# Editing a minibinder against a Single Cache domain-containing protein

The target is a Single Cache domain-containing protein from Pseudomonadota. Its site combines helical and strand surfaces with neighbouring loops.

Target sequence: MGAASAAIVALSPAAFAQQAGGAAAEAKSMLERAVAAVKADKPRALEMFNKGEGGFLDRDLYVFCDSLADGKVVAIGNPNAKYLLGKDARALMDVTGKAYGREIFDGQHKPEGQFAEVRYLFPRPGADDTPVPKVTLVAKAGDLGCGVGYYKQ

Starting binder, 90 residues: DEEEAEELFEGFSPEMKEIIREFAEEAKEIMRKYGGLDDDDDEEKYAEKGKELWKILKKGRKRLVKKGYISEDKKDETLFILAKLILALA

Predicted complex (target, then binder):
């Protein structure tokens, strides 16, 4: 009786807006931790990112990294996106033809400590492979560029 | 981009190429319908454009799998290639 009433109120538009803001903050926090991990011990960091360990896979949040030397994806925590490993990130386009990989790569060349934001369509981790709007924060991590994206809702 | 498409087509049978070109024609119509909109702030229209193009890609992948040109266990990698081919031809 009481649970049903509280649940309905909790799903108000304000709650959704707060979740979206929280997801962006969580993505930024994960990216900051990923950058620090790469700088501390790159081989171990990449292993954790690829396996989704060490707090680098959390619901829809995951880390990916590419080499700034040649654009090749070297880590991606999304189990359904492993086919991207070894691909040149600069050539990635979403289903609409937006060249988001070039935007990611360019954004990763900002000075360390700065982040760029890239918007494109991509599937959530999981069984549903429908591309949906994604916002990805990217940053330089040594000789790698890394990113963590979040989905609204 | 015909040159980019030709590089991606390397190793594909004439039948595979014709199927992909058929779905590229469907994609051209969707691109025309939404292609004058490059307003990323209209997230709903952008997502709808993507959903319609996604349906075309899924049909293309399913048809190529049914015809035996690609295997089911490589569907994600093949979808990546198909998307690049269809967009290059559209």

All structures and outcomes here come from a model, so they are plausible but experimentally untested. Each trial edits the parent sequence, the best design so far. Edited residues belong to the binder and their partners to the target; other binder residues are identified as such.

Trial 1. A47W enlarges Ala47, which rests against Pro133 from the binder's third helix. The variant is predicted to bind about as well as the parent sequence, which stays. Tryptophan adds contact with Val132 and a hydrogen bond to the Pro131 backbone, but binder Glu43 loses Pro133, perhaps offsetting the gain.

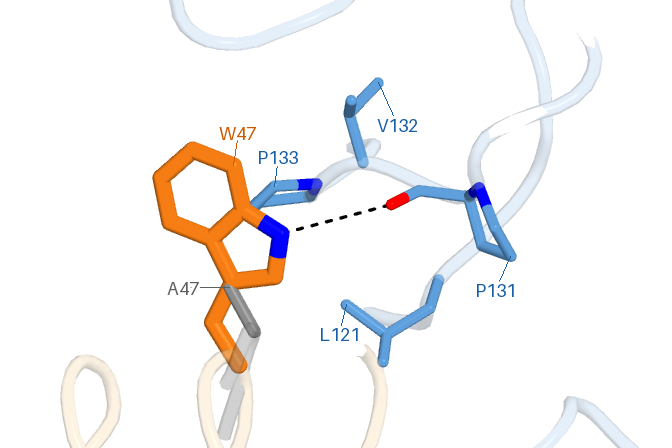
A47W beside target Pro131, Val132 and Pro133, with the old side chain gray, the new one orange and target residues blue. These views use one predicted model apiece and draw its polar contacts as dashes; the text goes by what most predictions agree on, which may be fewer bonds.

Trial 2. G35F+A47L+L87K changes a loop glycine with no steady partner, Ala47, and fourth-helix Leu87, which touches Thr96. Predicted affinity holds steady, and the edits are dropped. Phe35 finds no partner, Leu47 keeps Pro133, and Lys87 shifts to Met93 and Gly97, hydrogen-bonding to the latter's backbone. This looks like an even exchange.

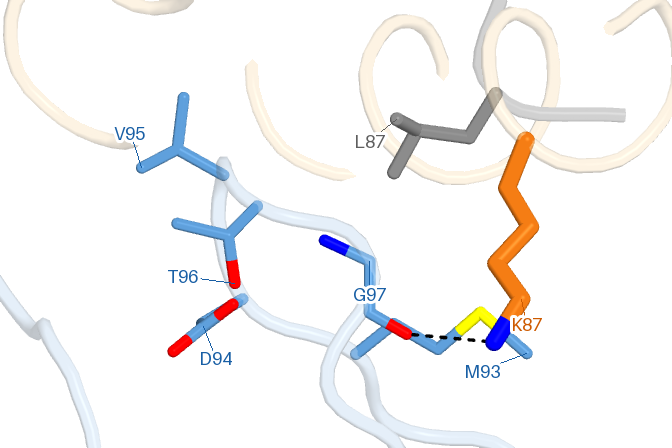
L87K beside target Met93, Thr96 and Gly97.

Trial 3. A83Q lengthens Ala83, a fourth-helix residue without steady target contact. With this edit, the binder is expected to bind better, and it becomes the parent sequence. Glutamine hydrogen-bonds to the backbone of Met93 and Asp94, probably helping by reaching a loop that alanine cannot.

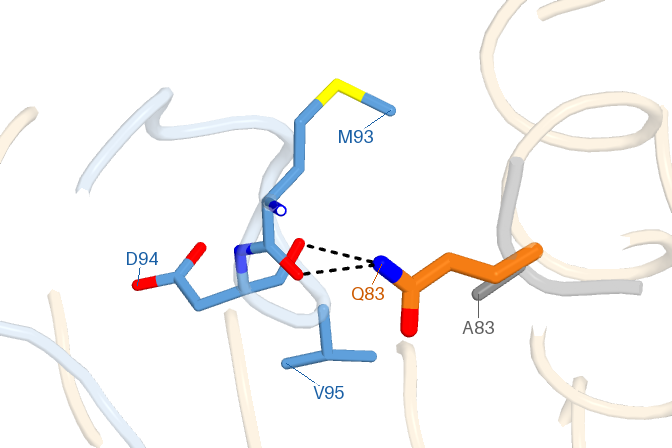
A83Q beside target Met93, Asp94 and Val95.

Trial 4. K49S+L87F replaces third-helix Lys49, against Thr96, and Leu87, now against Thr96 and Gly97. This binder is a weaker predicted hit than the parent sequence and is discarded. Phe87 adds Met93 and Val95, but Ser49 only grazes Thr96. Either the lost lysine contact or the ring's bulk could be responsible.

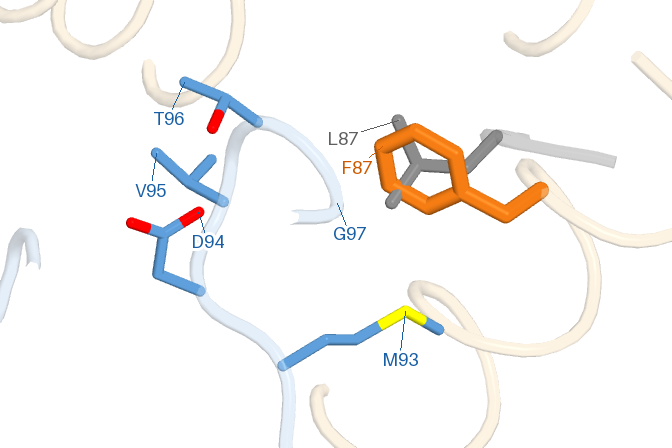
L87F beside target Met93, Val95, Thr96 and Gly97.

Trial 5. G50F+L57F puts rings in the third helix, where Gly50 skims Val95, Thr96 and Leu121, and Leu57 skims Val95. Once they are introduced, the modelled interaction weakens sharply, so neither is kept. Both rings meet Val95, and Phe50 also meets Leu121 and Pro131. Added contacts do not explain the decline, though crowding might.

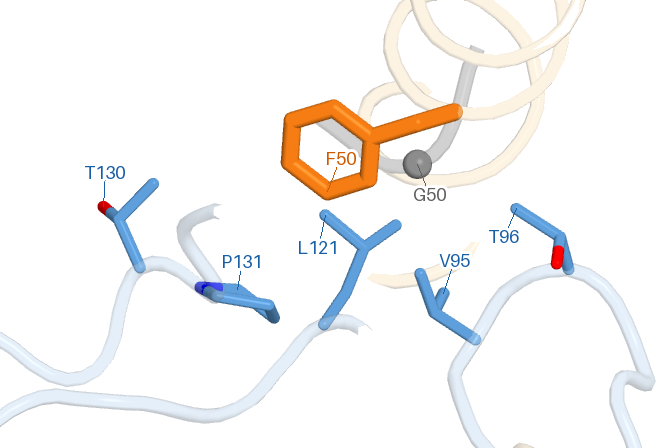
G50F beside target Val95, Leu121 and Pro131.

Trial 6. Q83L removes the amide that bonds to the Met93 and Asp94 backbone. Predicted binding persists essentially unchanged, and Gln83 stays. Leucine lies against Met93 and Val95, suggesting that nonpolar contact can substitute for those hydrogen bonds.

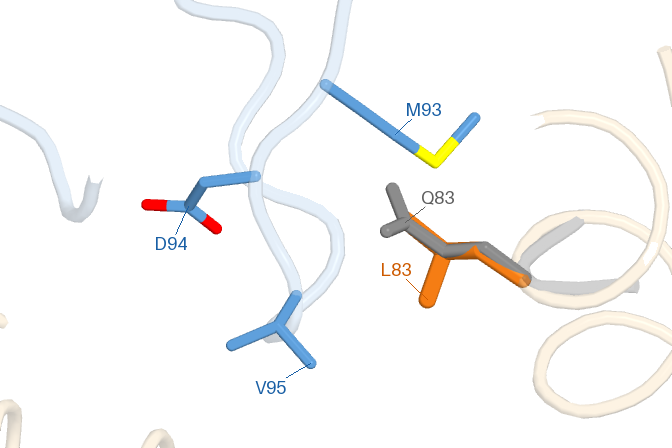
Q83L beside target Met93, Asp94 and Val95.

Trial 7. E43D+K58F+E77R alters Glu43, which touches Pro133 and salt-bridges to Lys152; Lys58, which brushes Asp129; and Glu77, which salt-bridges to Lys87. The variant is predicted to be a worse binder and is set aside. Asp43 keeps its bridge but loses its packing, Phe58 has no steady partner, and Arg77 brings positive charge near Lys87. That repulsion is a plausible cause, though not isolated.

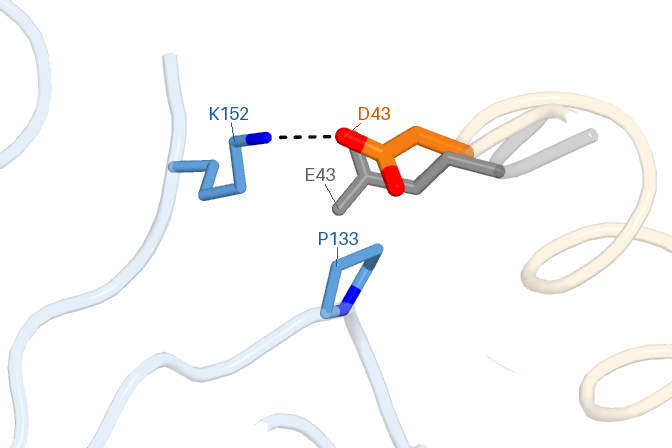
E43D beside target Pro133 and Lys152.

Trial 8. A47V adds a branch to the alanine facing Pro133. Computed affinity stays level, and the parent sequence stands. Valine keeps the same partner, so this position seems to tolerate several sizes without rewarding them.

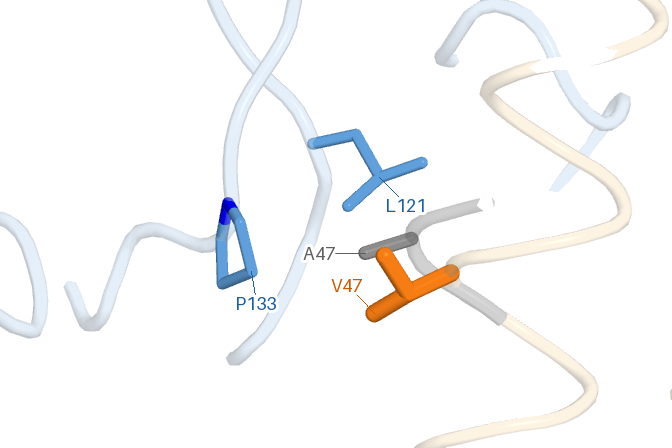
A47V beside target Leu121 and Pro133.

Trial 9. A47F+G50T+W54L changes Ala47 by Pro133, Gly50 near Val95, and Trp54, which hydrogen-bonds to Asp129 and lies along Asp129, Thr130 and Pro131. With these edits, the binder is expected to bind far worse, and they are abandoned. The model cannot place it reliably, so its contacts are unknown. Since position 47 has accepted tryptophan, suspicion falls more on positions 50 and 54.

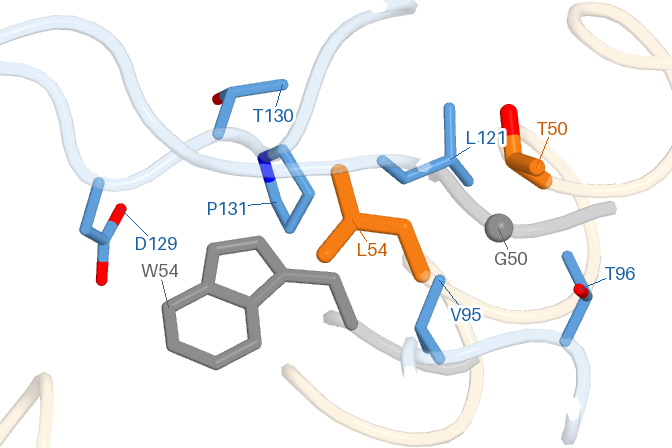
W54L and G50T with target Val95, Asp129, Thr130 and Pro131.

Trial 10. D39Y replaces loop residue Asp39, which in the parent sequence salt-bridges to Lys98. This binder is a comparable predicted hit and is not adopted. Tyrosine instead touches Arg119, Tyr120 and Pro133, apparently trading a charge pair for packing of similar value.

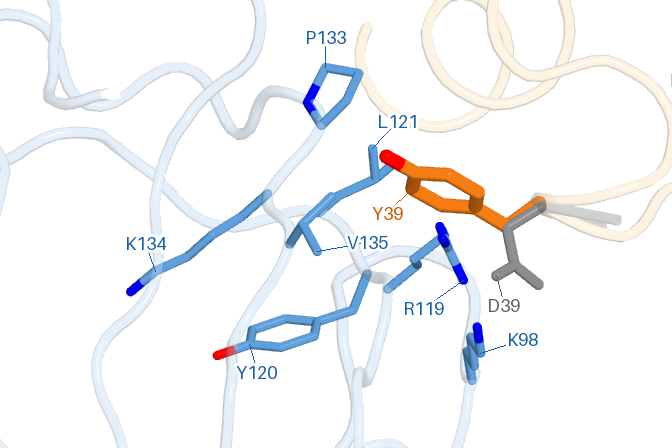
D39Y beside target Lys98, Arg119, Tyr120 and Pro133.

Trial 11. K84R exchanges positive side chains in the fourth helix, where Lys84 grazes Ala91. The modelled interaction remains much the same, so lysine stays. Arginine only brushes Ala91 and Met93, probably too lightly to matter.

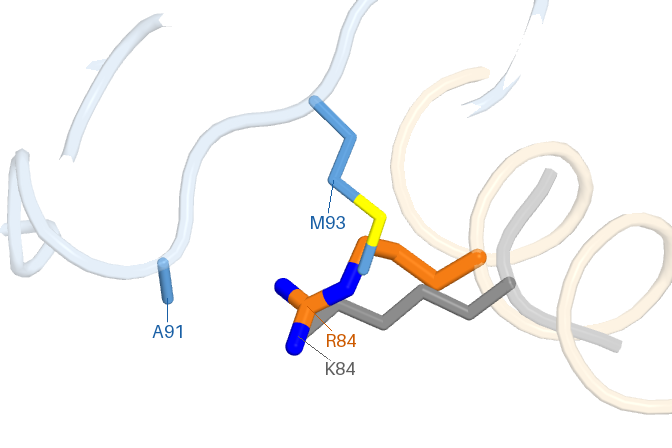
K84R beside target Ala91 and Met93.

Trial 12. K58R makes the same exchange at third-helix Lys58, on the fringe of Asp129. Binding is expected to stay as it is, and the edit is dropped. Arginine makes no steady contact; a nearby opposite charge does not guarantee a salt bridge.

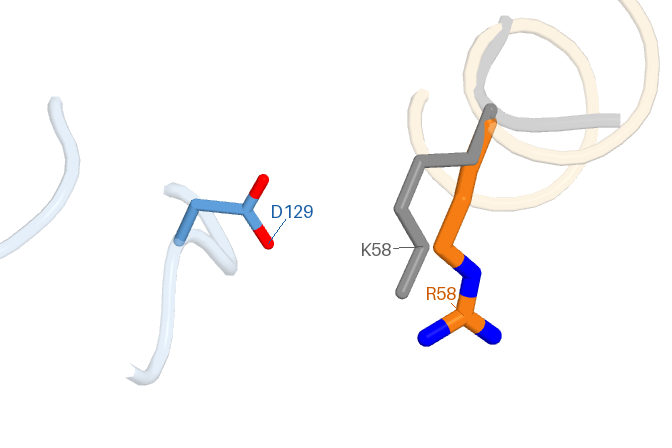
K58R near target Asp129.

Trial 13. D76F+K84N replaces fourth-helix Asp76, against Tyr83, and Lys84, near Ala91. The variant is predicted to be a better binder and becomes the parent sequence. Phe76 spans Asn80, Tyr83, Pro123 and Asp129, binder Lys75 gains a salt bridge to Asp129, and Asn84 merely grazes Met93. A ring suits tyrosine and proline surfaces, making Phe76 the likelier contributor, but neither edit is tested alone.

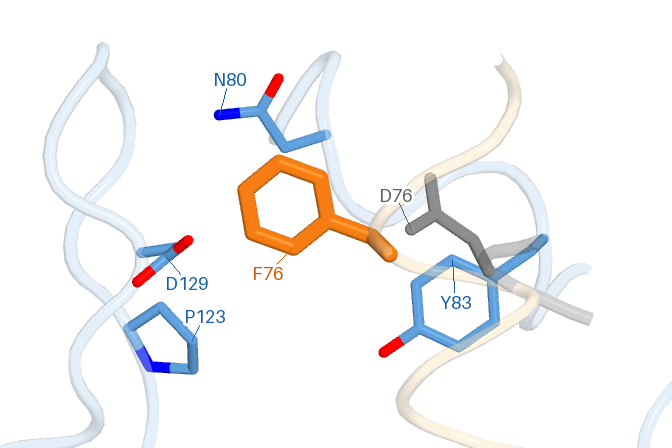
D76F beside target Asn80, Tyr83, Pro123 and Asp129.

Trial 14. W54V+E77S shrinks Trp54, which bonds to Asp129 and touches Val95, Thr130 and Pro131, and Glu77, now against Tyr83. Predicted affinity declines steeply, and the pair is rejected. Ser77 keeps Tyr83, while Val54 retains only Val95 and Pro131. Losing the hydrogen bonds to Asp129 is a likely cost.

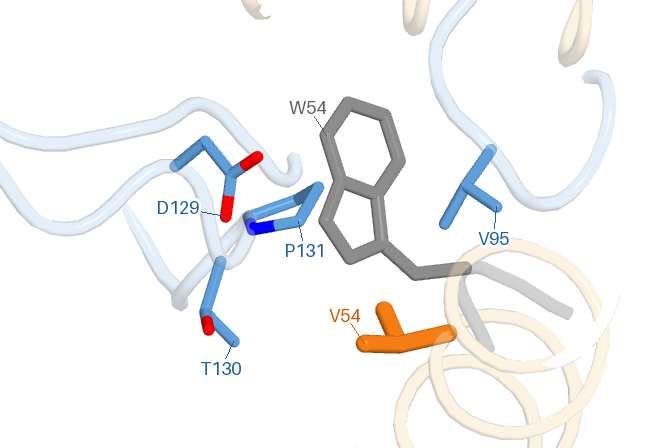
W54V beside target Val95, Asp129, Thr130 and Pro131.

Trial 15. E6L+D39I+W54H changes first-helix Glu6, which has no steady partner, Asp39, paired with Lys98, and Trp54, bonded to Asp129. With these edits, the binder is expected to bind better, and all are carried forward. His54 preserves the Asp129 hydrogen bonds and the Thr130 and Pro131 contacts, presumably because its ring also offers an NH donor. Ile39 meets Arg119 and Tyr120, binder Asp40 gains a salt bridge to Arg119, and Leu6 makes no steady contact. The credit cannot be divided among them.

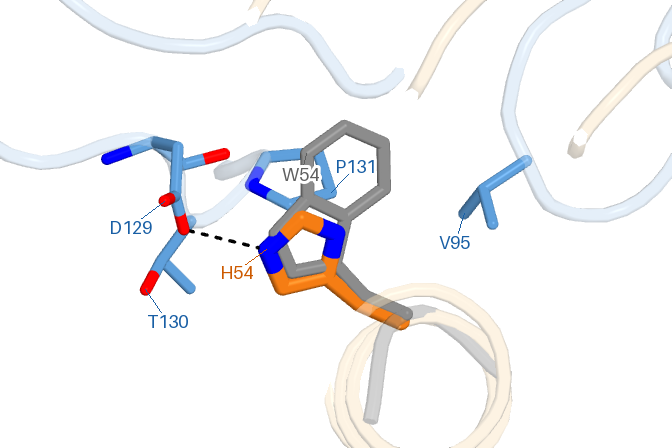
W54H beside target Asp129, Thr130 and Pro131.

Trial 16. H54R+F76T+Q83F replaces His54 at Asp129, Phe76 across Tyr83 and Pro123, and Gln83, now bonded to the Met93 and Val95 backbone. This binder is a much weaker predicted hit, so the parent sequence stays. Arg54 salt-bridges to Asp129 but loses Thr130, Thr76 keeps only Tyr83, and Phe83 touches the loop without hydrogen bonds. The combined losses probably outweigh the new charge pair.

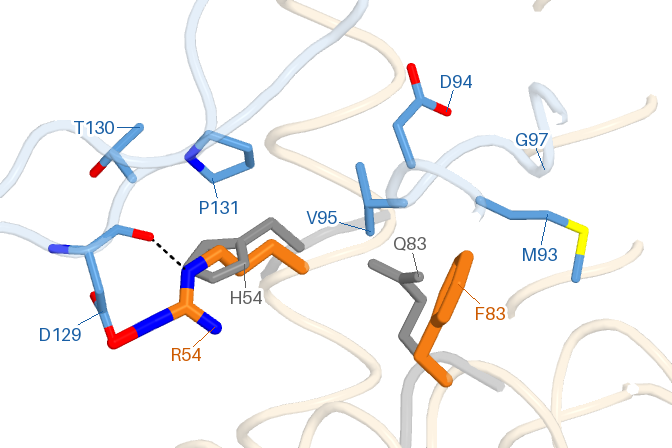
H54R and Q83F beside target Met93, Val95, Asp129 and Pro131.

Trial 17. L57E+Q83M+L87I alters Leu57 near Val95, Gln83 on the Met93 and Val95 backbone, and Leu87 against Met93 and Gly97. Once they are introduced, the modelled interaction weakens greatly, and none is retained. Glu57 brings charge near nonpolar Val95, Met83 touches Val95 without hydrogen bonds, and Ile87 only skims Met93. Leucine is tolerated at 83, so the missing bonds alone seem an insufficient explanation.

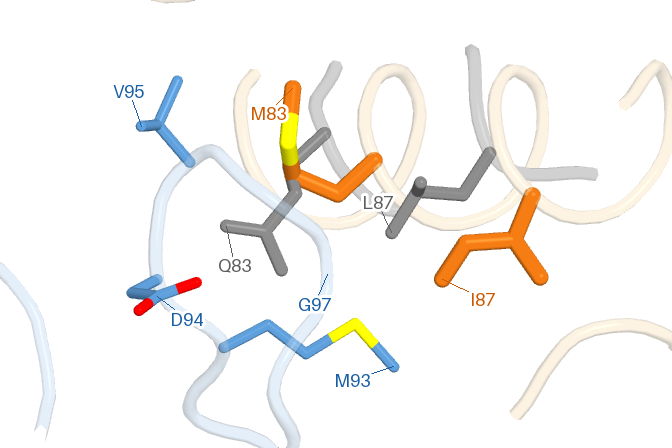
Q83M and L87I beside target Met93, Val95 and Gly97, with the old binder overlaid on the new pose.

Trial 18. L79E+F80V changes fourth-helix Leu79, against Asp129, and Phe80, against Tyr83, Leu84, Lys87 and Leu92. Predicted binding deteriorates, and the edits are discarded. Glu79 sets negative charge beside Asp129, while Val80 reaches only Tyr83. Repulsion and lost hydrophobic contact may both contribute.

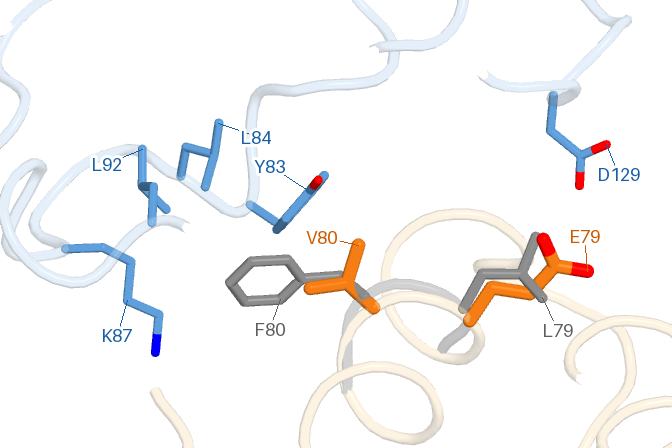
F80V and L79E beside target Tyr83, Leu84, Leu92 and Asp129.

The best design comes from trial 15 and carries E6L+D39I+W54H+D76F+A83Q+K84N. It is predicted to bind far better than the start, with a confidently modelled interface.

Final sequence: DEEEALELFEGFSPEMKEIIREFAEEAKEIMRKYGGLDIDDDEEKYAEKGKELHKILKKGRKRLVKKGYISEDKKFETLFILQNLILALA

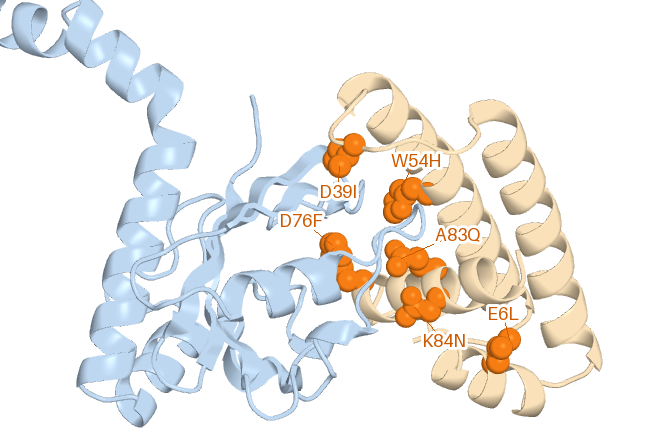
The final complex, with the target pale blue, the binder pale orange and side chains that differ from the start as orange spheres.

The predictions favor a binder that grips two target loops and the helical patch around Tyr83. For the loop from Met93 to Gly97, they favor glutamine or leucine at binder position 83, the clearest single-edit lesson, supported by binder Tyr46, Lys49, Leu53 and Leu87. For the Asp129 loop, they favor a hydrogen-bonding ring at 54, histidine or tryptophan, with lysines at 58 and 75. Phenylalanines at 76 and 80 cover the Tyr83 patch, while binder Asp40 and Glu43 complement target Arg119 and Lys152. Binder positions 39, 47 and 84 appear tolerant.

The warnings all come from combined edits and are less certain. The predictions disfavor enlarging binder Gly50, putting aliphatic residues at 54, shrinking the rings at 76 and 80, and placing negative charge beside target Asp129 or Val95, or positive charge beside target Lys87.